Designing a Minibinder for a Bacterial DUF4332 Protein

A surface that carries both kinds of charge is a demanding one to bind, because each polar group that gives up water needs a suitable partner in return. The site on this bacterial DUF4332 domain-containing protein combines an acidic helical patch, a glycine-containing loop and a second loop bearing lysine and arginine.

The target sequence, which may be one domain of the protein, is: MAKIIDIEGIGQAYVQKLTAIGIKTTNKLLKKGGTPKGREELVKETGISGDLILEWVNHADLYRIKGVAEEYSDLLEEAGVDTVPELAQRNPENLYAKLVEVNDMKKLVRQLPSQRQVADWVEQAKALPRQIHY

The starting design is a 66-residue helical minibinder: MPERLLDAAIRAMKSGRPVSRRRYAAYRRDLKAIKARLNAGGMTAREIRAYRQAKRLIERLKARVQ

Folding the sequences together gives this model.
């Protein structure tokens, strides 16, 4: 569980709006924003665009994977994995190869995850309940 | 422009070369300007992703400043 102020890229004005309506943690953001209806309500209550809310909800979802934080969530997103359900559907060897490719191009992380770590992430994702709906 | 800053930071990281104090200061000024936009709530999701990535790369480049 992390505070929304720890999500890089929200910004002070939006953190203020989210906290004003009681959303201070990534778990709360994911619970409220995990459904289209919940995201519509967040847009209405905060004036923040639905695209931004979904971006942050996706980050909060990926943070449920032990060993994945901001740096690796950025790498996963660039490899086409935005959420736990998407991660659960990936072949670990193919995902690892894509992560290597992306990091060669963009230098997103200091150290690539190992193949074993990537396989563990996929296994964790398969065991976690879906919390994001479209 | 967060994407332009990110591209510049990627090129610098890939080059392996030292970064001048003048160039590092310019990166820091650009980051500060983009952070102000972020805090005012005027950035798209794409721009925010580029800013996050650029900030992280520029932090890593500090070790190569001469």

All structures and effects on binding described here are inferred by computation, not observed in experiments. Each mutant is made from, and compared with, the best design so far, called the reference. The starting design is the first reference.

Mutant 1. Arg60Val replaces an arginine in binder helix 3 that hydrogen-bonds to the backbone of target Lys107 and lies against target Arg110, despite their like charges. Predicted binding is much weaker, and the change is dropped. No reliable bound arrangement emerges. Valine cannot supply the side-chain hydrogen bond, a loss that probably outweighs any relief of charge repulsion.

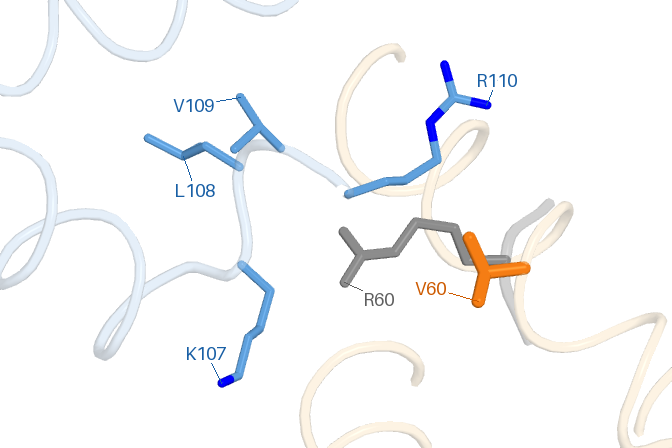
Arg60Val is shown with the old side chain in gray, the new one in orange, and target Lys107, Leu108, Val109 and Arg110 in blue. Only one of the repeated predictions is pictured each time, with dashes for its possible hydrogen bonds; only those that persist from model to model count as bonds in the text.

Mutant 2. Asn39Thr/Lys55Tyr alters two binder helices. In helix 2, Asn39 touches target Gln12 and hydrogen-bonds to its backbone, while its own backbone bonds to that of target Ala13. In helix 3, Lys55 only grazes target Glu8. The pair is predicted to diminish binding and is set aside. The new contacts are uncertain. Branched threonine may fit the target backbone less well, but either change could be responsible.

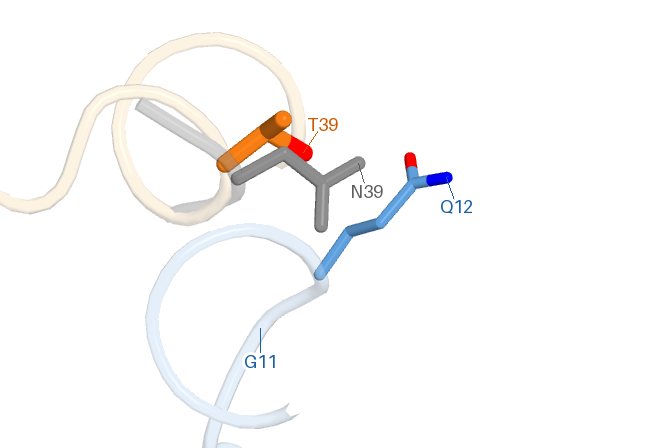
Asn39Thr is overlaid on the reference pose beside target Gly11 and Gln12.

Mutant 3. Ile10Arg/Arg60Lys replaces binder Ile10, which rests against target Lys106 from helix 1, and Arg60, the partner of the target Lys107 backbone. The reference stays, since predicted binding is far weaker. The mutant cannot be placed with confidence. Lysine may not reproduce arginine's hydrogen-bonding geometry, or the new Arg10 may be repelled by target Lys106.

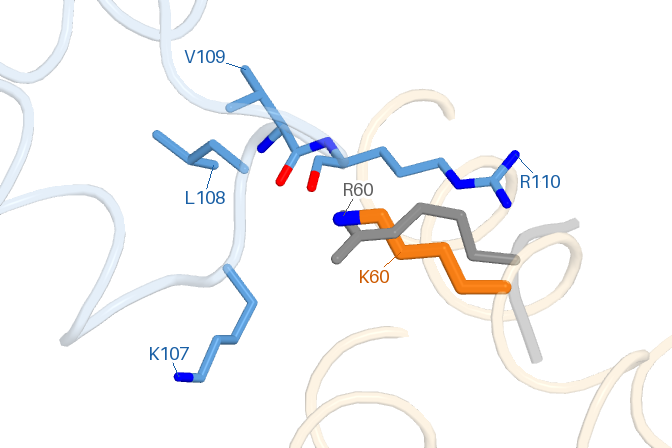
Arg60Lys appears beside target residues Lys107 through Arg110.

Mutant 4. Gly41Val adds a side chain in the loop between binder helices 2 and 3, where the glycine backbone hydrogen-bonds to target Tyr14. This change is predicted to diminish binding greatly and is not kept. No dependable complex is found. Glycine permits backbone angles and close approaches that are difficult for valine, so strain or crowding is a plausible cause.

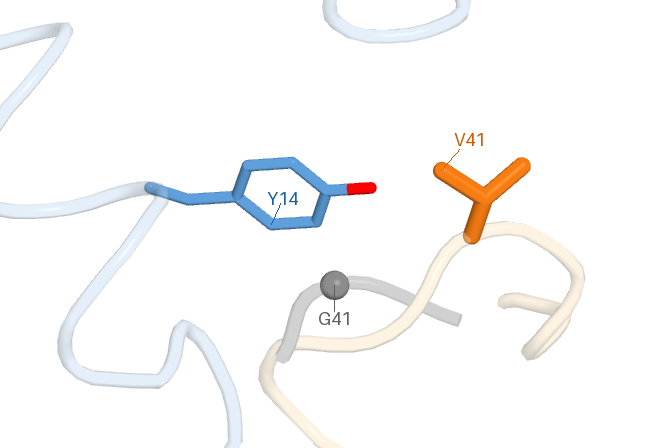
Gly41Val is overlaid on the reference pose near target Tyr14.

Mutant 5. Arg56Met/Leu57Gly changes neighbors in binder helix 3. Arg56 lies against target Glu71 and forms a salt bridge with target Asp74, while Leu57 touches target Lys107. Predicted binding is much weaker, so neither change is retained. The bound geometry is unresolved. Methionine removes a charge, and glycine removes a packing surface and tends to destabilize helices; any of these effects could contribute.

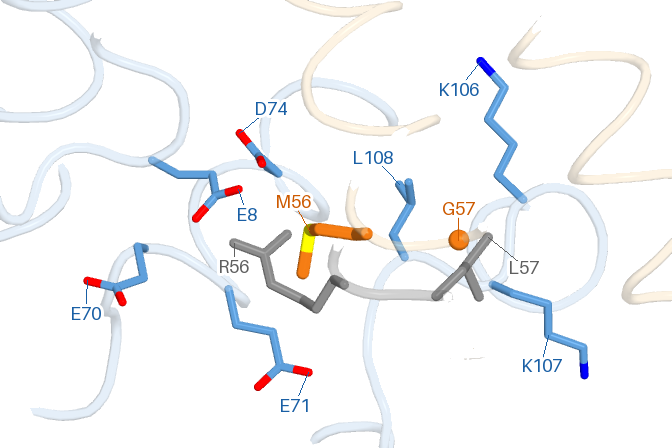
Arg56Met/Leu57Gly is shown with target residues including Glu71, Asp74 and Lys107.

Mutant 6. Gly41Phe/Lys55Asn replaces the binder loop glycine that bonds to target Tyr14 and the helix 3 lysine that brushes target Glu8. With predicted binding far weaker, the reference is unchanged. No trustworthy contacts can be assigned. The result agrees with a need for glycine at position 41, as Gly41Val suggests, although losing the charge at position 55 may also matter.

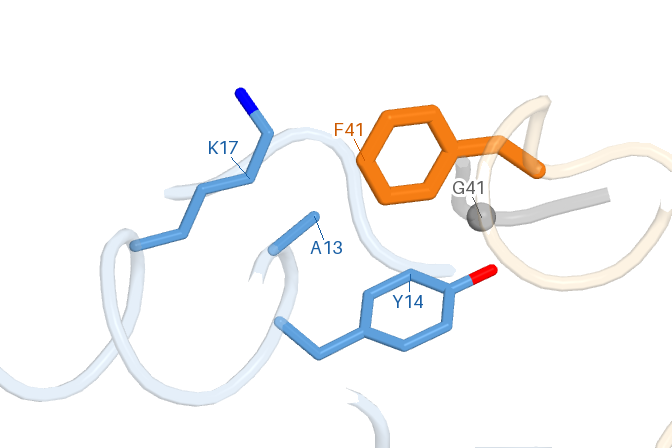
Gly41Phe appears with target Ala13, Tyr14 and Lys17.

Mutant 7. Lys14Glu/Arg60Glu reverses two binder charges. Lys14, in helix 1, hydrogen-bonds to the backbone of target Met105 and touches both Met105 and Lys107; Arg60 bonds to the Lys107 backbone. The combination is predicted to diminish binding sharply and is discarded. Its placement on the target is uncertain. Glutamate might attract the nearby basic residues, but its carboxylate cannot donate hydrogen bonds to backbone carbonyls, and it may also be repelled by the acidic patch.

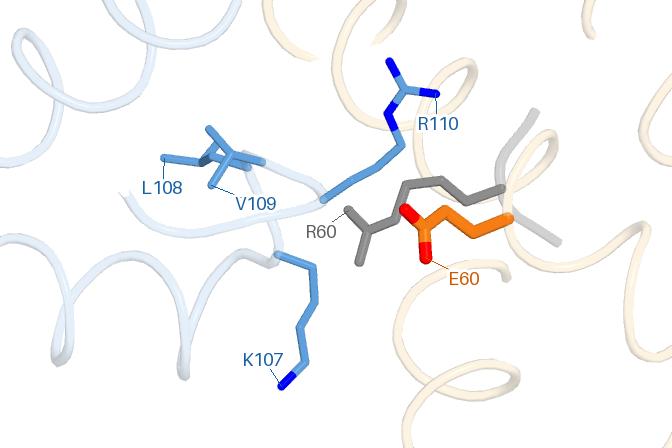
Arg60Glu is drawn with target Lys107, Leu108, Val109 and Arg110.

Mutant 8. Ala45Gln enlarges a residue in binder helix 3 that makes only glancing contact with target Leu52 and Glu55. Predicted binding is much weaker, and alanine stays. There is no reliable complex to explain the result. One possibility is that the gap at this position is too narrow for glutamine.

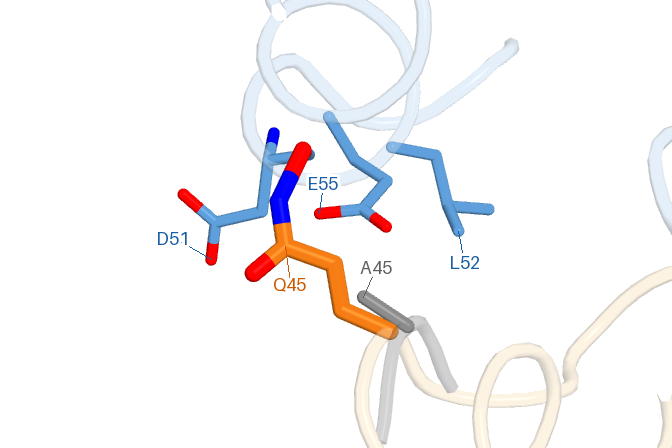
Ala45Gln is shown near target Asp51, Leu52 and Glu55.

Mutant 9. Arg56Gln alters only the binder arginine that contacts target Glu71 and pairs with target Asp74. A large loss of binding is predicted, so the change is dropped. Although the new contacts cannot be established, glutamine is shorter and neutral. Both replacements tried at position 56 remove the charge, which suggests that the salt bridge is important.

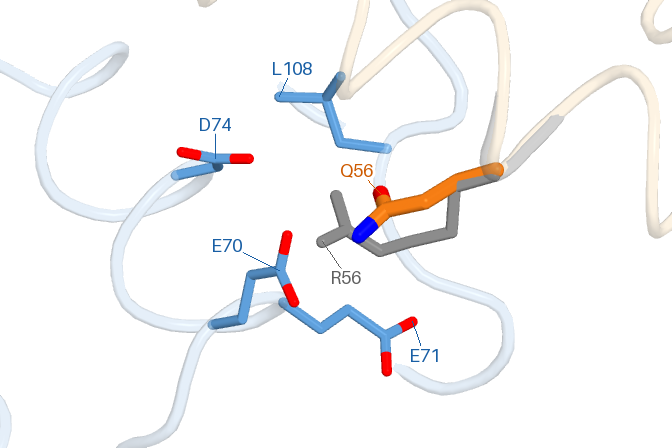
Arg56Gln appears with target Glu70, Glu71, Asp74 and Leu108.

Mutant 10. Arg49Tyr/Arg52His replaces two arginines in binder helix 3. Arg49 pairs with target Glu55. Arg52 forms salt bridges with target Glu55, Glu70, Asp74 and Glu77, hydrogen-bonds to His59, and touches Glu8. Predicted binding is far weaker, and the reference stands. No convincing bound arrangement is obtained. Two largely neutral rings probably leave the acidic patch short of partners, though their separate effects are unknown.

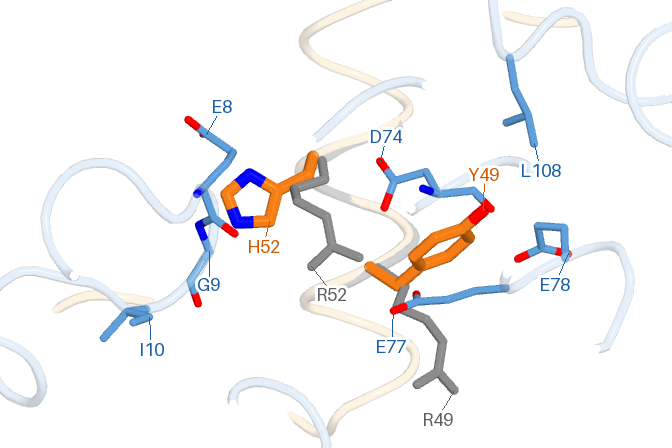
Arg49Tyr/Arg52His is overlaid on the reference pose, with target residues including Glu8, Asp74, Glu77 and Glu78.

Mutant 11. Lys14Gln/Ile48Met changes binder Lys14, which contacts target Met105 and Lys107, and Ile48, which sits against target Gly9 from helix 3. Together they are predicted to diminish binding, and neither is kept. Gln14 retains the hydrogen bond to the Met105 backbone and the Lys107 contact, but no longer packs against Met105. Met48 reaches target Tyr14, Leu52 and Trp56 as well as Gly9. Meanwhile, binder Asn39 loses its packing against target Gln12 and its backbone bond to Ala13, so the added contacts may come at the cost of shifting helix 2.

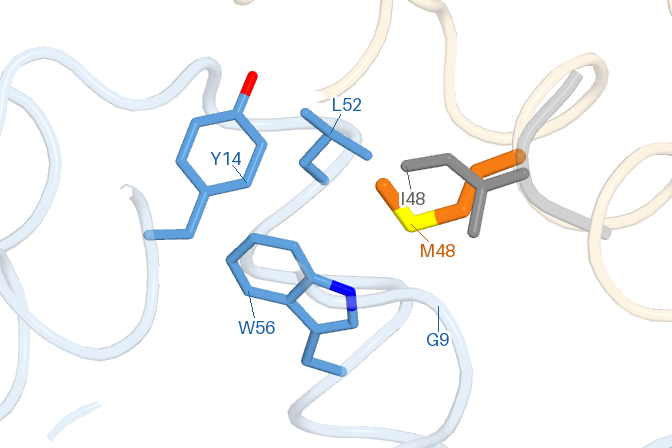
Ile48Met is shown among target Gly9, Tyr14, Leu52 and Trp56.

Mutant 12. Gln53His/Lys55Arg changes two residues in binder helix 3. Gln53 hydrogen-bonds to target Glu78 and touches Leu108, while Lys55 scarcely reaches target Glu8. Predicted binding is stronger, and this mutant becomes the reference. His53 trades the Glu78 bond for one to the backbone of target Lys106, and nestles against Lys106 and Leu108. Arg55 forms a salt bridge with Glu8, which also gains packing and a hydrogen bond from binder Tyr51. The helix seems better secured on both flanks, but neither change can be credited alone.

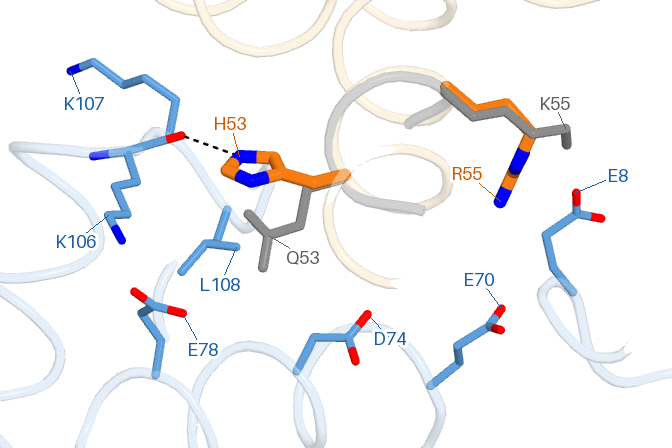
Gln53His/Lys55Arg is drawn with target residues including Glu8, Glu78, Lys106 and Leu108.

Mutant 13. Lys14Leu, made in the new reference, replaces the helix 1 lysine that bonds to the target Met105 backbone and touches Met105 and Lys107. Predicted binding is essentially unchanged, and the reference keeps its lysine. Leu14 contacts only Lys107. Elsewhere, target Glu8 loses a salt bridge from binder Lys35 and the hydrogen bond from Tyr51. These interactions, and the charge at position 14, apparently contribute little on balance.

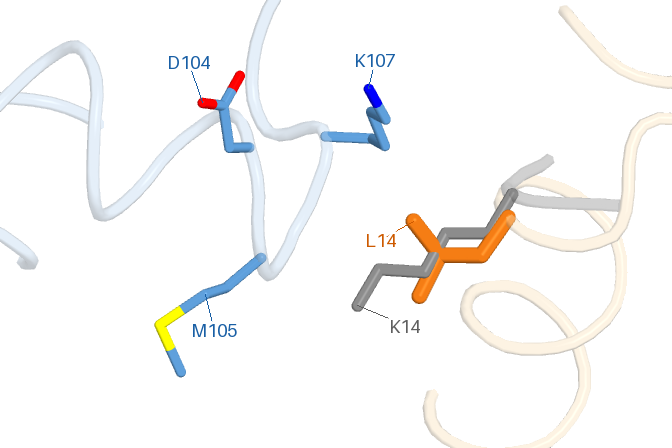
Lys14Leu appears beside target Asp104, Met105 and Lys107.

Mutant 14. Arg55Glu reverses the charge of the binder residue now paired with target Glu8. It is predicted to diminish binding greatly, so arginine remains. The mutant has no well-defined position on the target. The likely cause is that an attractive ion pair gives way to two carboxylates that repel each other.

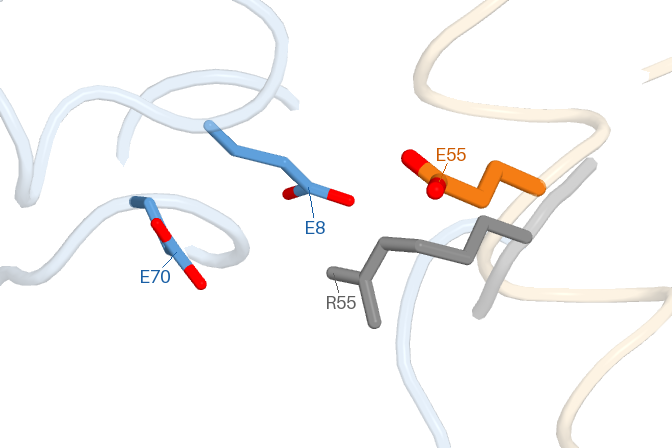
Arg55Glu is shown with target Glu8 and Glu70.

Mutant 15. Arg60Gln replaces a binder arginine that, in this reference, bonds to the backbones of target Lys107 and Val109 and lies against Arg110. Predicted binding is weaker, and the change is not adopted. Gln60 still touches Arg110 but makes neither bond, and binder Met13 loses contact with Lys107. Binder His53 and Arg56 gain bonds to the backbones of target Lys107 and Leu108, respectively, apparently without compensating. A need for arginine's long reach and multiple hydrogen-bond donors would fit all four replacements at position 60.

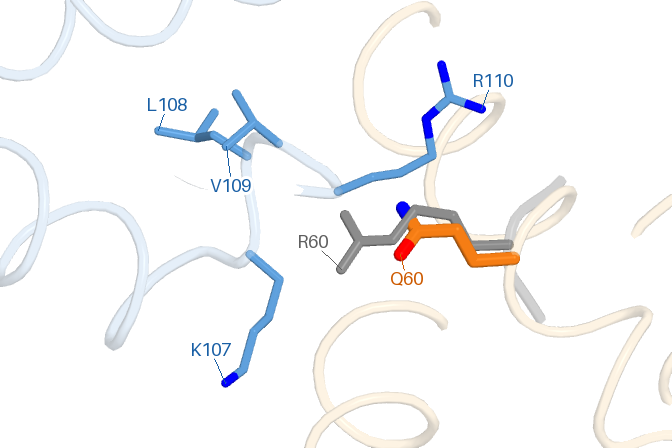
Arg60Gln is drawn alongside target residues Lys107 through Arg110.

Mutant 16. Arg52Lys changes the binder residue that now lies against target Glu8 and Gly9 and forms salt bridges with Glu55, Glu70 and Asp74. The change is predicted to boost binding greatly, and the mutant becomes the reference. Lys52 keeps these contacts except the Glu55 bridge. Binder Arg49 stops packing against Glu55, and Glu8 loses its salt bridge from binder Lys35 and its hydrogen bond from Tyr51. The contacts do not explain the gain. Lysine's smaller charged group may simply fit the acidic patch with less strain.

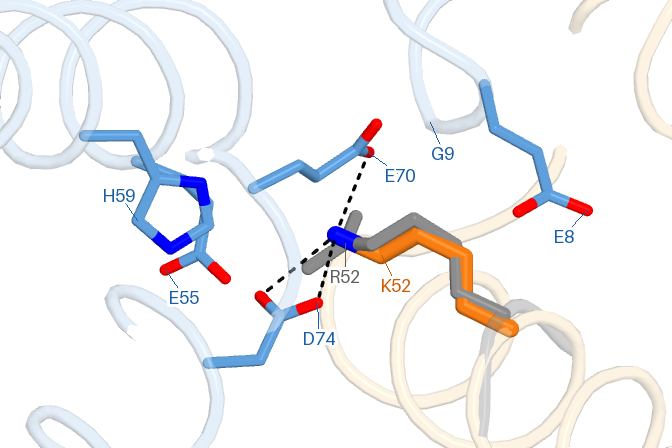
Arg52Lys is shown with target Glu8, Gly9, Glu55, His59, Glu70 and Asp74.

The best design overall carries Arg52Lys/Gln53His/Lys55Arg, and its predicted binding is much stronger than that of the starting design, with a confidently modelled interface. Its sequence is: MPERLLDAAIRAMKSGRPVSRRRYAAYRRDLKAIKARLNAGGMTAREIRAYKHARRLIERLKARVQ

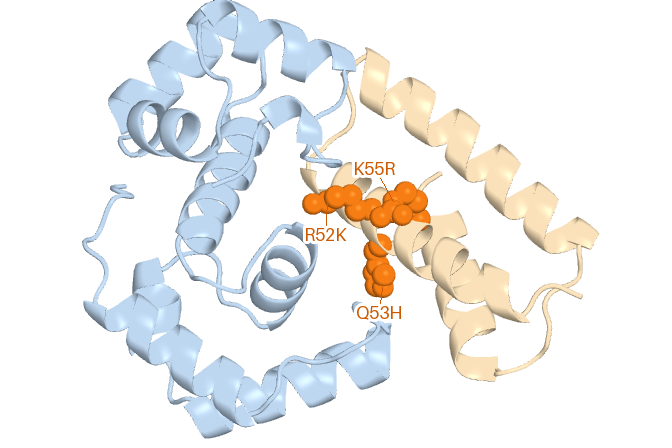
The final complex shows the target in pale blue and the binder in pale orange, with the side chains changed from the start as orange spheres.

For this target, the predictions favor a binder whose helix 3 presents positive charges to the acidic residues. Binder Lys52 pairs with target Glu70 and Asp74, Arg56 with Asp74, Arg55 with Glu8, and Arg49 with Glu55 and Glu77. The kind of basic side chain matters, since lysine is preferred to arginine at position 52. Near the target's basic loop, the predictions favor hydrogen bonds to the backbone, supplied by binder Arg60 despite the neighboring like charge, and by His53, which is tested only together with Arg55.

At the edges, the favored binder keeps Gly41 and Ala45 small and retains Asn39 against the target backbone, while position 14 accepts either lysine or leucine against target Lys107. The predictions argue against enlarging positions 41 or 45, neutralizing position 56, placing an acid at position 55, or shortening Arg60. They also show that a design with more contacts is not necessarily expected to bind more strongly.